A binder at this site has two kinds of chemistry to satisfy. The target, a DUF2777 domain-containing protein from Bacillales, presents a strand whose backbone offers hydrogen bonds, and beside it helices that mix greasy side chains with polar ones. Covering such a surface means displacing water, and every polar group that loses water needs another partner. All structures and changes in binding described here come from computational prediction, with nothing measured at the bench.

The target sequence is: MNRQQRTKLYEFQTRAFTLGTVECINEQWVFFDEETEEASILDEFLHQEIEVLRYKRWKKGVLFENGRIGLADEVISLKNQDSIRMKKHLTFSLERLLDEVNDDAFYQFVTTLNSLQFSIFDCIYCYNHLNFLNDSERKNGVNFIVFDNQECICNVQHHFCYYEKKSDRFEFTLNTGKRLVIEKITPS

The starting design, a 67-residue minibinder, is: DETWEVTETSGDKDFTVKIEKKEDGVFLITPDGSVYRVTVDNNDLEAAFKLAMSMAKQSAKFYALEN

Modelled complex:
Amino acid sequence: MNRQQRTKLYEFQTRAFTLGTVECINEQWVFFDEETEEASILDEFLHQEIEVLRYKRWKKGVLFENGRIGLADEVISLKNQDSIRMKKHLTFSLERLLDEVNDDAFYQFVTTLNSLQFSIFDCIYCYNHLNFLNDSERKNGVNFIVFDNQECICNVQHHFCYYEKKSDRFEFTLNTGKRLVIEKITPS
Amino acid sequence: DETWEVTETSGDKDFTVKIEKKEDGVFLITPDGSVYRVTVDNNDLEAAFKLAMSMAKQSAKFYALEN
């Protein structure tokens, strides 16, 4: 597994986009988040990649001022009630954790989450103990990550022992009481 | 001991993930040969097998995306 494979796995995660509608109110564009029902000023997302729904297709572009979107070959204007989506960003702690684990641990963590009907974008809390040990020659401890898919909560304990070889064990505990452990078997 | 396979096809290539259910646990084997132990609750082998089947389906799909 390599870095390109990680990128593709990110692209196929569910709930990977913030989806909502826009409306111009008092000469200010407002974004209404469909999931949270929160409103925010659209300019908070200025210069970020954004997708707008046109003719039943998502068109990718960059958000400009005054409700304009720079597409590949043109600039278009938003209309009231337009549907837009923006790719979600992981929290810094989770993003760093995923970058720090090797490809096998990353793969097993994410595929297990997905099999439990969670997305990496469902993360609501991440304590990345490994990041505090980044300069240490010997790294071992436990990370804590919490996911909420709006139906269930999953608590993940990531036991790591990084000395000469990276060793990872993930323990998933659902708020239903179900507990599972995933561990790679290392040949001795 | 019992063995199952989940295969995903992309183009002309097959990507197979194996599951082994043994007395001492349930194991998932990815196409690259990596082996993972799957444990549910206090060693509930049937629950671990069900989870391993779901994981195998996801794993096979992921490996197929590279081709």

The binder's fourth strand, V35 to V40, together with the following D41, pairs with the target's backbone from R179 to I185. The binder's helix lies across the target's helices, reaching Y107 and, farther along, L9 and F12. Each round mutates the best design so far, called the reference, and is compared with it.

## Round 1: Charges on the strand

The binder's V35 packs against the target's I185 and shares backbone hydrogen bonding with it, while T39 pairs with the backbone of the target's V181. What happens with V35E + T39R?

The result is a large predicted loss, and the starting design remains the reference. The complex cannot be modelled with confidence, so there are no new contacts to read. Valine and threonine branch close to the backbone and favor strands, and giving up both may weaken the pairing, though the two effects cannot be separated.

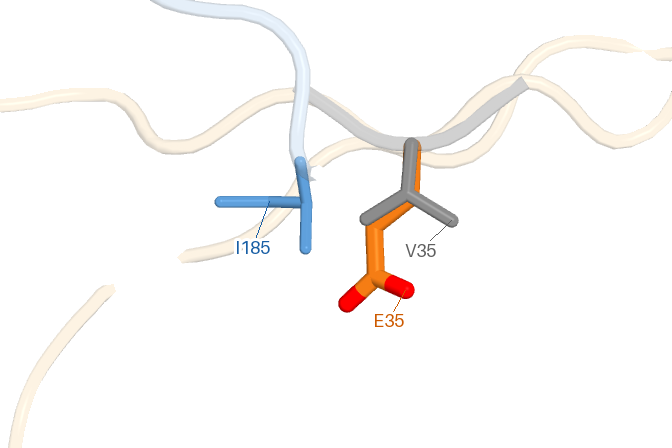
V35E beside the target's I185, with the old side chain in gray, the new one in orange and target residues in blue. In every panel, a dashed line is a polar contact in that particular model; a bond that most other predictions lack is treated as absent in the text.

## Round 2: A serine in the helix

The binder's S59 hydrogen-bonds to the target's Y107. How does S59A, which removes the serine's hydroxyl, fare?

It gives a predicted loss and is set aside. A59 packs against Y107 and makes a hydrogen bond to it through the backbone. Alanine suits a helix, but these contacts apparently fall short of what the hydroxyl provides.

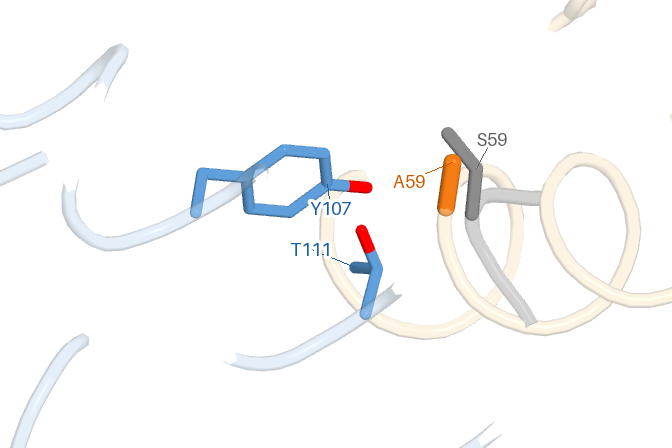
S59A with the target's Y107 and T111.

## Round 3: Near the helix tip

The binder's L65 rests against the target's F12. What does L65Y do by placing an aromatic ring here?

A predicted loss follows, so the leucine stays. Y65 lies against the target's K8 and no longer packs with F12. The longer, more rigid side chain probably cannot fit where leucine sits, and settles for a more flexible, exposed partner.

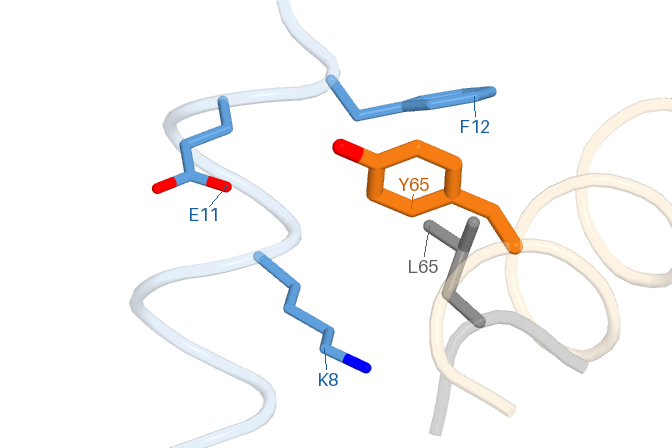
L65Y with the target's K8, E11 and F12.

## Round 4: From ring to branch

The binder's F62 packs against the target's L9 and Y107. How does the interface respond to F62I, which is smaller but still hydrophobic?

This is a predicted gain, and the mutant becomes the reference. I62 keeps L9 and reaches the target's Q5 and F12, while the binder's L28 now touches Y107. Elsewhere, the binder's R37 forms a salt bridge with the target's E183. A compact, branched side chain may let the helices settle together better than a flat ring does.

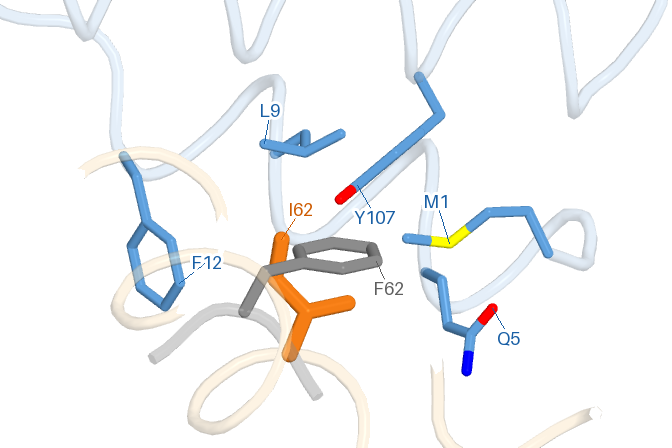
F62I among the target's M1, Q5, L9, F12 and Y107.

## Round 5: Strand and helix together

Besides its salt bridge, the binder's R37 pairs with the backbone of E183 and packs against I185. The binder's A47 only grazes the target's K178. What comes of R37W + A47M?

Together they bring a predicted gain, and both enter the reference. W37 keeps the backbone pairing and the I185 contact without the salt bridge, and M47 packs against K178. The binder's K61 also meets the target's F12. Added nonpolar surface is a plausible reason, but this round cannot say which mutation supplies the benefit.

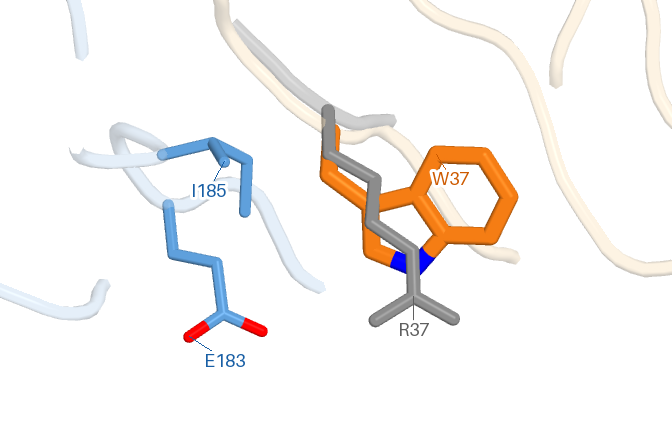
R37W with the target's E183 and I185.

## Round 6: The middle of the helix

In the current reference, the binder's Q58 packs against the target's T111 and hydrogen-bonds to its backbone and to S115. What is the effect of Q58M, similar in length but without the amide?

The predicted gain is large, and M58 is carried forward. It packs against the target's L9, Y107, V110 and T111, and the binder's V38 and M47 now reach the target's L180. Methionine is flexible and nonpolar, so it likely fills a greasy hollow between the target's helices, which seems to be worth more than glutamine's hydrogen bonds.

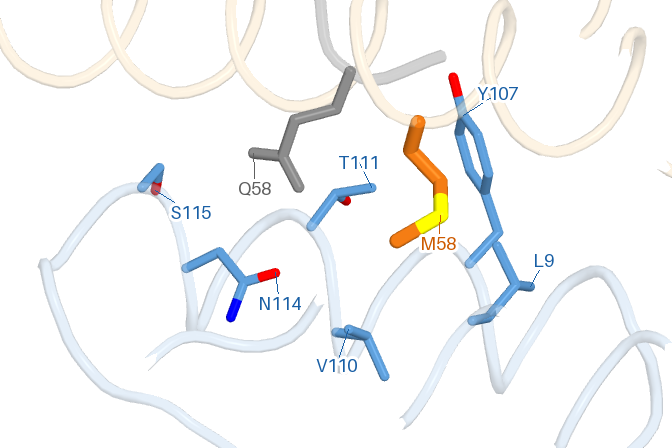
Q58M with the target's L9, Y107, V110, T111, N114 and S115.

## Round 7: An aspartate and a leucine

The binder's D41 packs against the target's R179 and pairs with its backbone, and the binder's L51 lies on T111, T112 and S115. Where does D41N + L51R lead?

It leads to a large predicted loss, and the reference holds. No reliable arrangement of the complex emerges. Arginine could force a bulky, charged group into the space leucine fills, and asparagine removes a negative charge near R179. Either or both may be responsible.

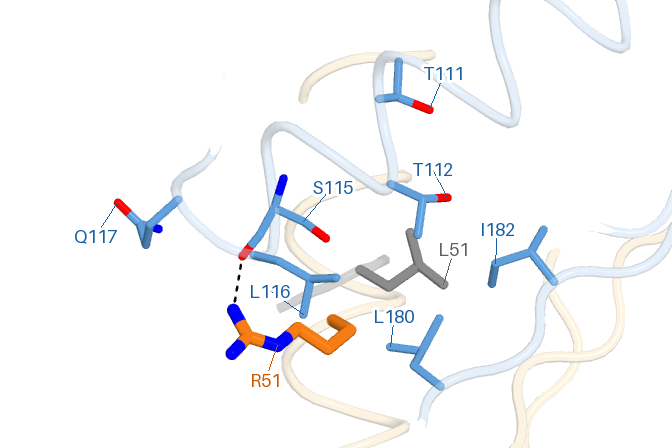
L51R with the target's T111, T112, S115, L116, L180 and I182.

## Round 8: Two positions at the rim

The binder's K50 only brushes the target's S115, and E66 has similarly faint contact with the target's M1 and Q5. How much does K50Y + E66N change?

The pair produces a large predicted loss and is dropped. Y50 merely skims S115 and Q117, while N66 packs against Q4 and Q5. Farther away, the binder's V38 and M47 lose L180, and L51 loses T111. The local contacts do not explain so large an effect, and neither mutation can be singled out.

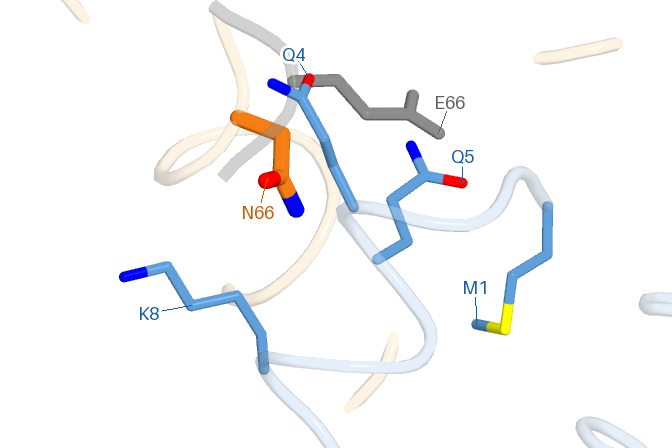
E66N with the target's M1, Q4, Q5 and K8.

## Round 9: Position 37 alone

The binder's W37 pairs with the backbone of E183 and packs against I185. What happens when W37R restores the arginine while M47 stays?

A large predicted loss results, so tryptophan is kept. R37 retains the pairing and the I185 contact, packs against E183 and regains the salt bridge. This isolates tryptophan as valuable in the current design, perhaps because its broad ring covers I185 well while an exposed salt bridge earns little in water.

The packing on L180 and T111 that disappears in round 8 disappears here too. Since unrelated mutations share this change, it may reflect a general shift in the modelled complex more than any one side chain.

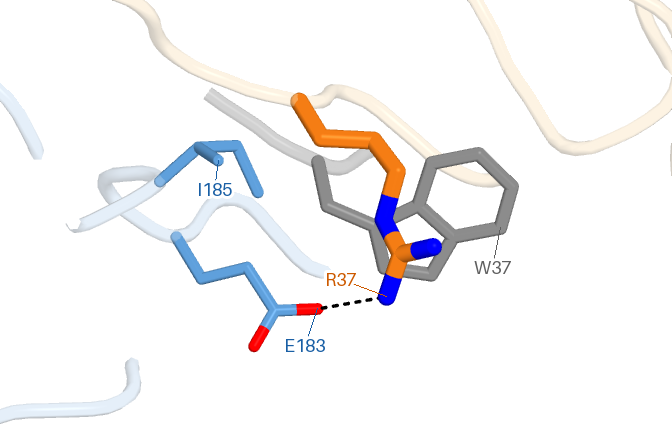
W37R with the target's E183 and I185.

## Round 10: Position 66 alone

The binder's E66 hardly reaches the target's M1 and Q5. What does E66H make of this position?

The answer is a predicted loss, leaving the reference unchanged. H66 hydrogen-bonds to the target's N2 and Q4 and packs against Q4 and Q5, while M47 loses L180 and L51 loses T111 and T112. As with N66, closer contact at the tip accompanies lost packing elsewhere. Glutamate's charge may also matter, but the contacts do not establish a cause.

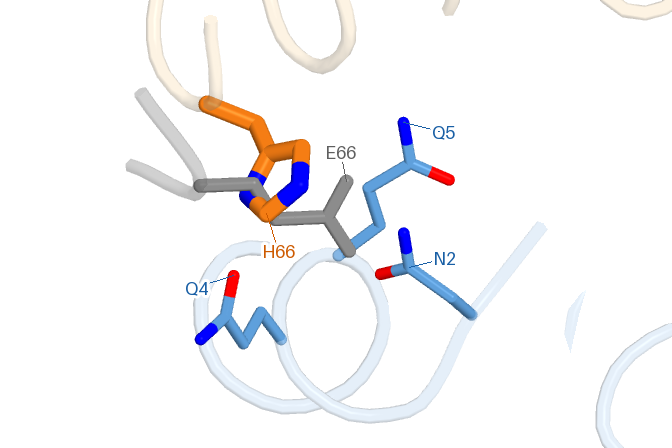
E66H with the target's N2, Q4 and Q5, with the old binder laid onto the new pose.

## Round 11: Position 51 alone

The binder's L51 packs against the target's T111, T112 and S115. How does the aromatic ring of L51Y compare?

It brings a large predicted loss, and leucine remains. Y51 contacts the target's L116 and L180 instead, while the binder's M47 loses L180 and S54 loses its packing and hydrogen bond with T111. Tyrosine finds hydrophobic partners, but its bulk probably displaces the helix. A limit on size would also fit the result with arginine in round 7.

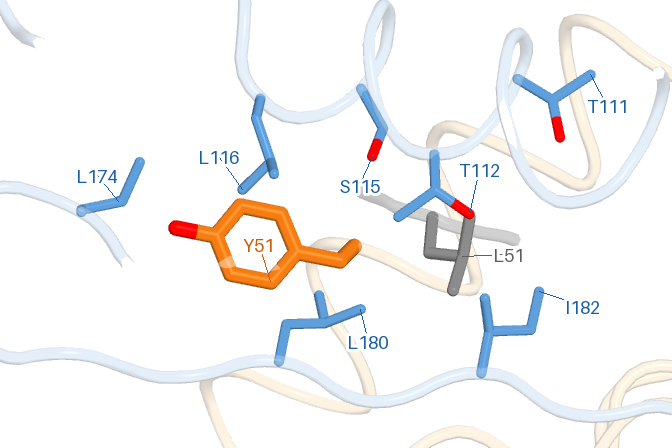
L51Y with the target's T111, T112, S115, L116, L174, L180 and I182.

## Round 12: One carbon less

In the present reference, the binder's I62 touches the target's M1, L9 and Y107. What follows from shortening it by one carbon with I62V?

The predicted loss is large, and isoleucine stays. V62 packs against Q5, L9 and F12, the same partners isoleucine has in round 4, so their identity alone does not explain the result. Taken with phenylalanine, this suggests a narrow preference for size and shape, with valine leaving space unfilled.

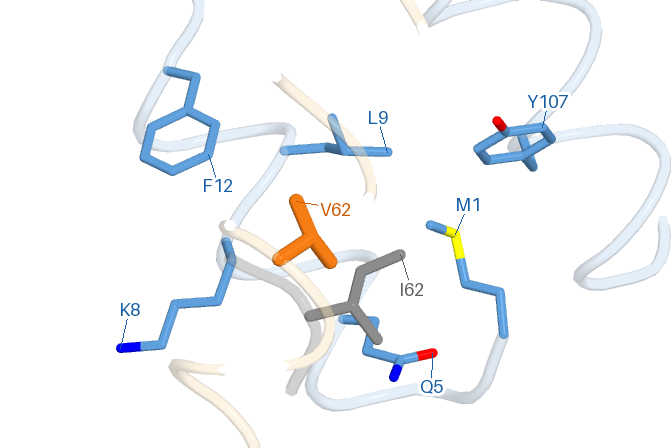
I62V with the target's M1, Q5, K8, L9, F12 and Y107.

## Round 13: Moving a tyrosine

The binder's Y36 spans the target's Y107, Q108, I182 and K184, and M58 sits against L9, Y107, V110 and T111. How does Y36I + M58Y, which removes one ring and adds another, turn out?

This pair gives a large predicted loss and is discarded. The modelled placement is too uncertain to interpret. Isoleucine may be too short to bridge the target's helix and strand, and tyrosine too rigid for methionine's hollow, but neither idea is tested separately.

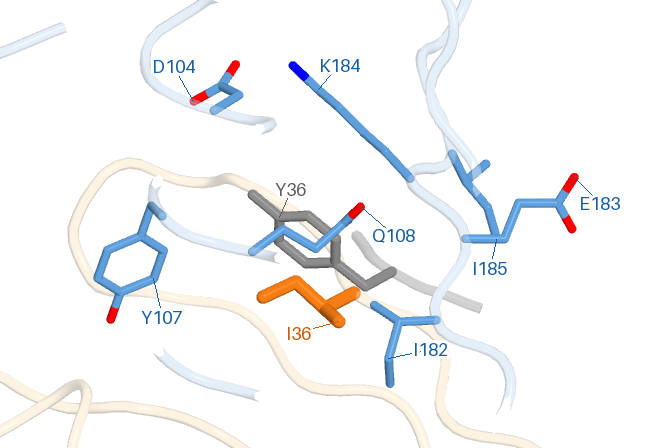
Y36I with the target's D104, Y107, Q108, I182, E183, K184 and I185.

## Round 14: Position 35 alone

The binder's V35 meets the target's I185 through both backbone and side chain. What does the polar but uncharged V35Q do?

The outcome is a large predicted loss, so valine is retained. Q35 keeps the backbone hydrogen bonding but no longer packs against I185. A branched, nonpolar side chain seems to matter here, which would also fit the loss with glutamate in round 1.

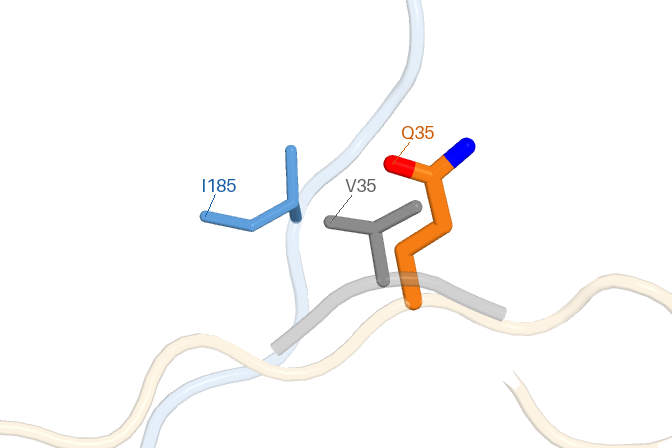
V35Q beside the target's I185.

## Round 15: A threonine and a methionine

The binder's T39 pairs with the backbone of the target's V181. The binder's M55 packs against Y107 and T111, with backbone hydrogen bonding to Y107. What is the result of T39Y + M55Q?

It is a large predicted loss, and neither mutation is adopted. Y39 preserves the strand pairing. Q55 still touches T111 and forms hydrogen bonds with T111, T112 and S115, but leaves Y107. Trading nonpolar packing for polar contacts may be costly, although the tyrosine could contribute as well.

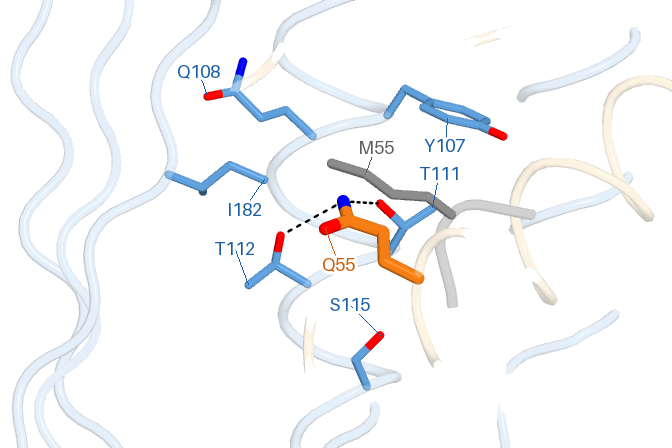
M55Q with the target's Y107, Q108, T111, T112, S115 and I182.

## The resulting design

The best design is the reference from round 6, carrying R37W + A47M + Q58M + F62I. It shows a large predicted gain over the start, and its interface is modelled with confidence.

Its sequence is: DETWEVTETSGDKDFTVKIEKKEDGVFLITPDGSVYWVTVDNNDLEMAFKLAMSMAKMSAKIYALEN

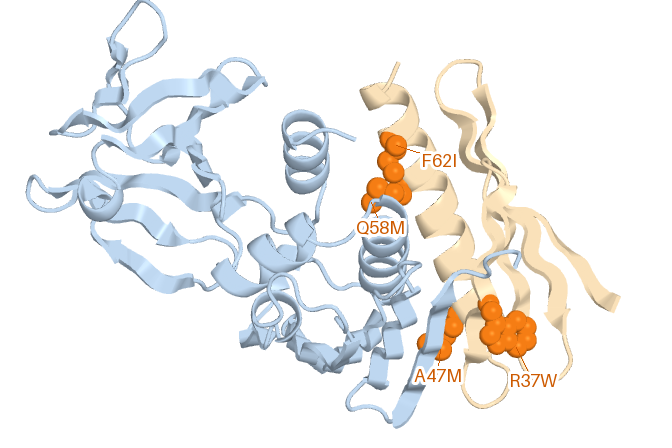
The whole final complex, with the target in pale blue, the binder in pale orange and the side chains that differ from the start as orange spheres.

## What the target asks of a binder

The predictions favor a binder strand that pairs with the target's R179, V181, E183 and I185 and covers the nearby side chains with nonpolar surface. The clearest preferences are the binder's V35 and W37, both against I185. The binder's Y36, V38, V40 and M47 complete the packing around the target's I182 and L180, though their individual worth is untested.

On the binder's helix, the predictions favor hydrophobic side chains of well-matched size. Flexible M58 fits among the target's L9, Y107, V110 and T111, with I62 against L9 and Y107, L51 along T111, T112 and S115, and L65 on the target's first helix. M55 also covers Y107, and the small hydroxyl of S59 is a polar contact worth keeping.

They disfavor polar side chains at binder position 35, arginine at 37, tyrosine at 51 or 65, and either phenylalanine or valine at 62. Extra hydrogen bonds at position 66 bring no predicted benefit. Beyond the backbone pairing, this target appears to reward snug nonpolar packing more than added salt bridges or side-chain hydrogen bonds.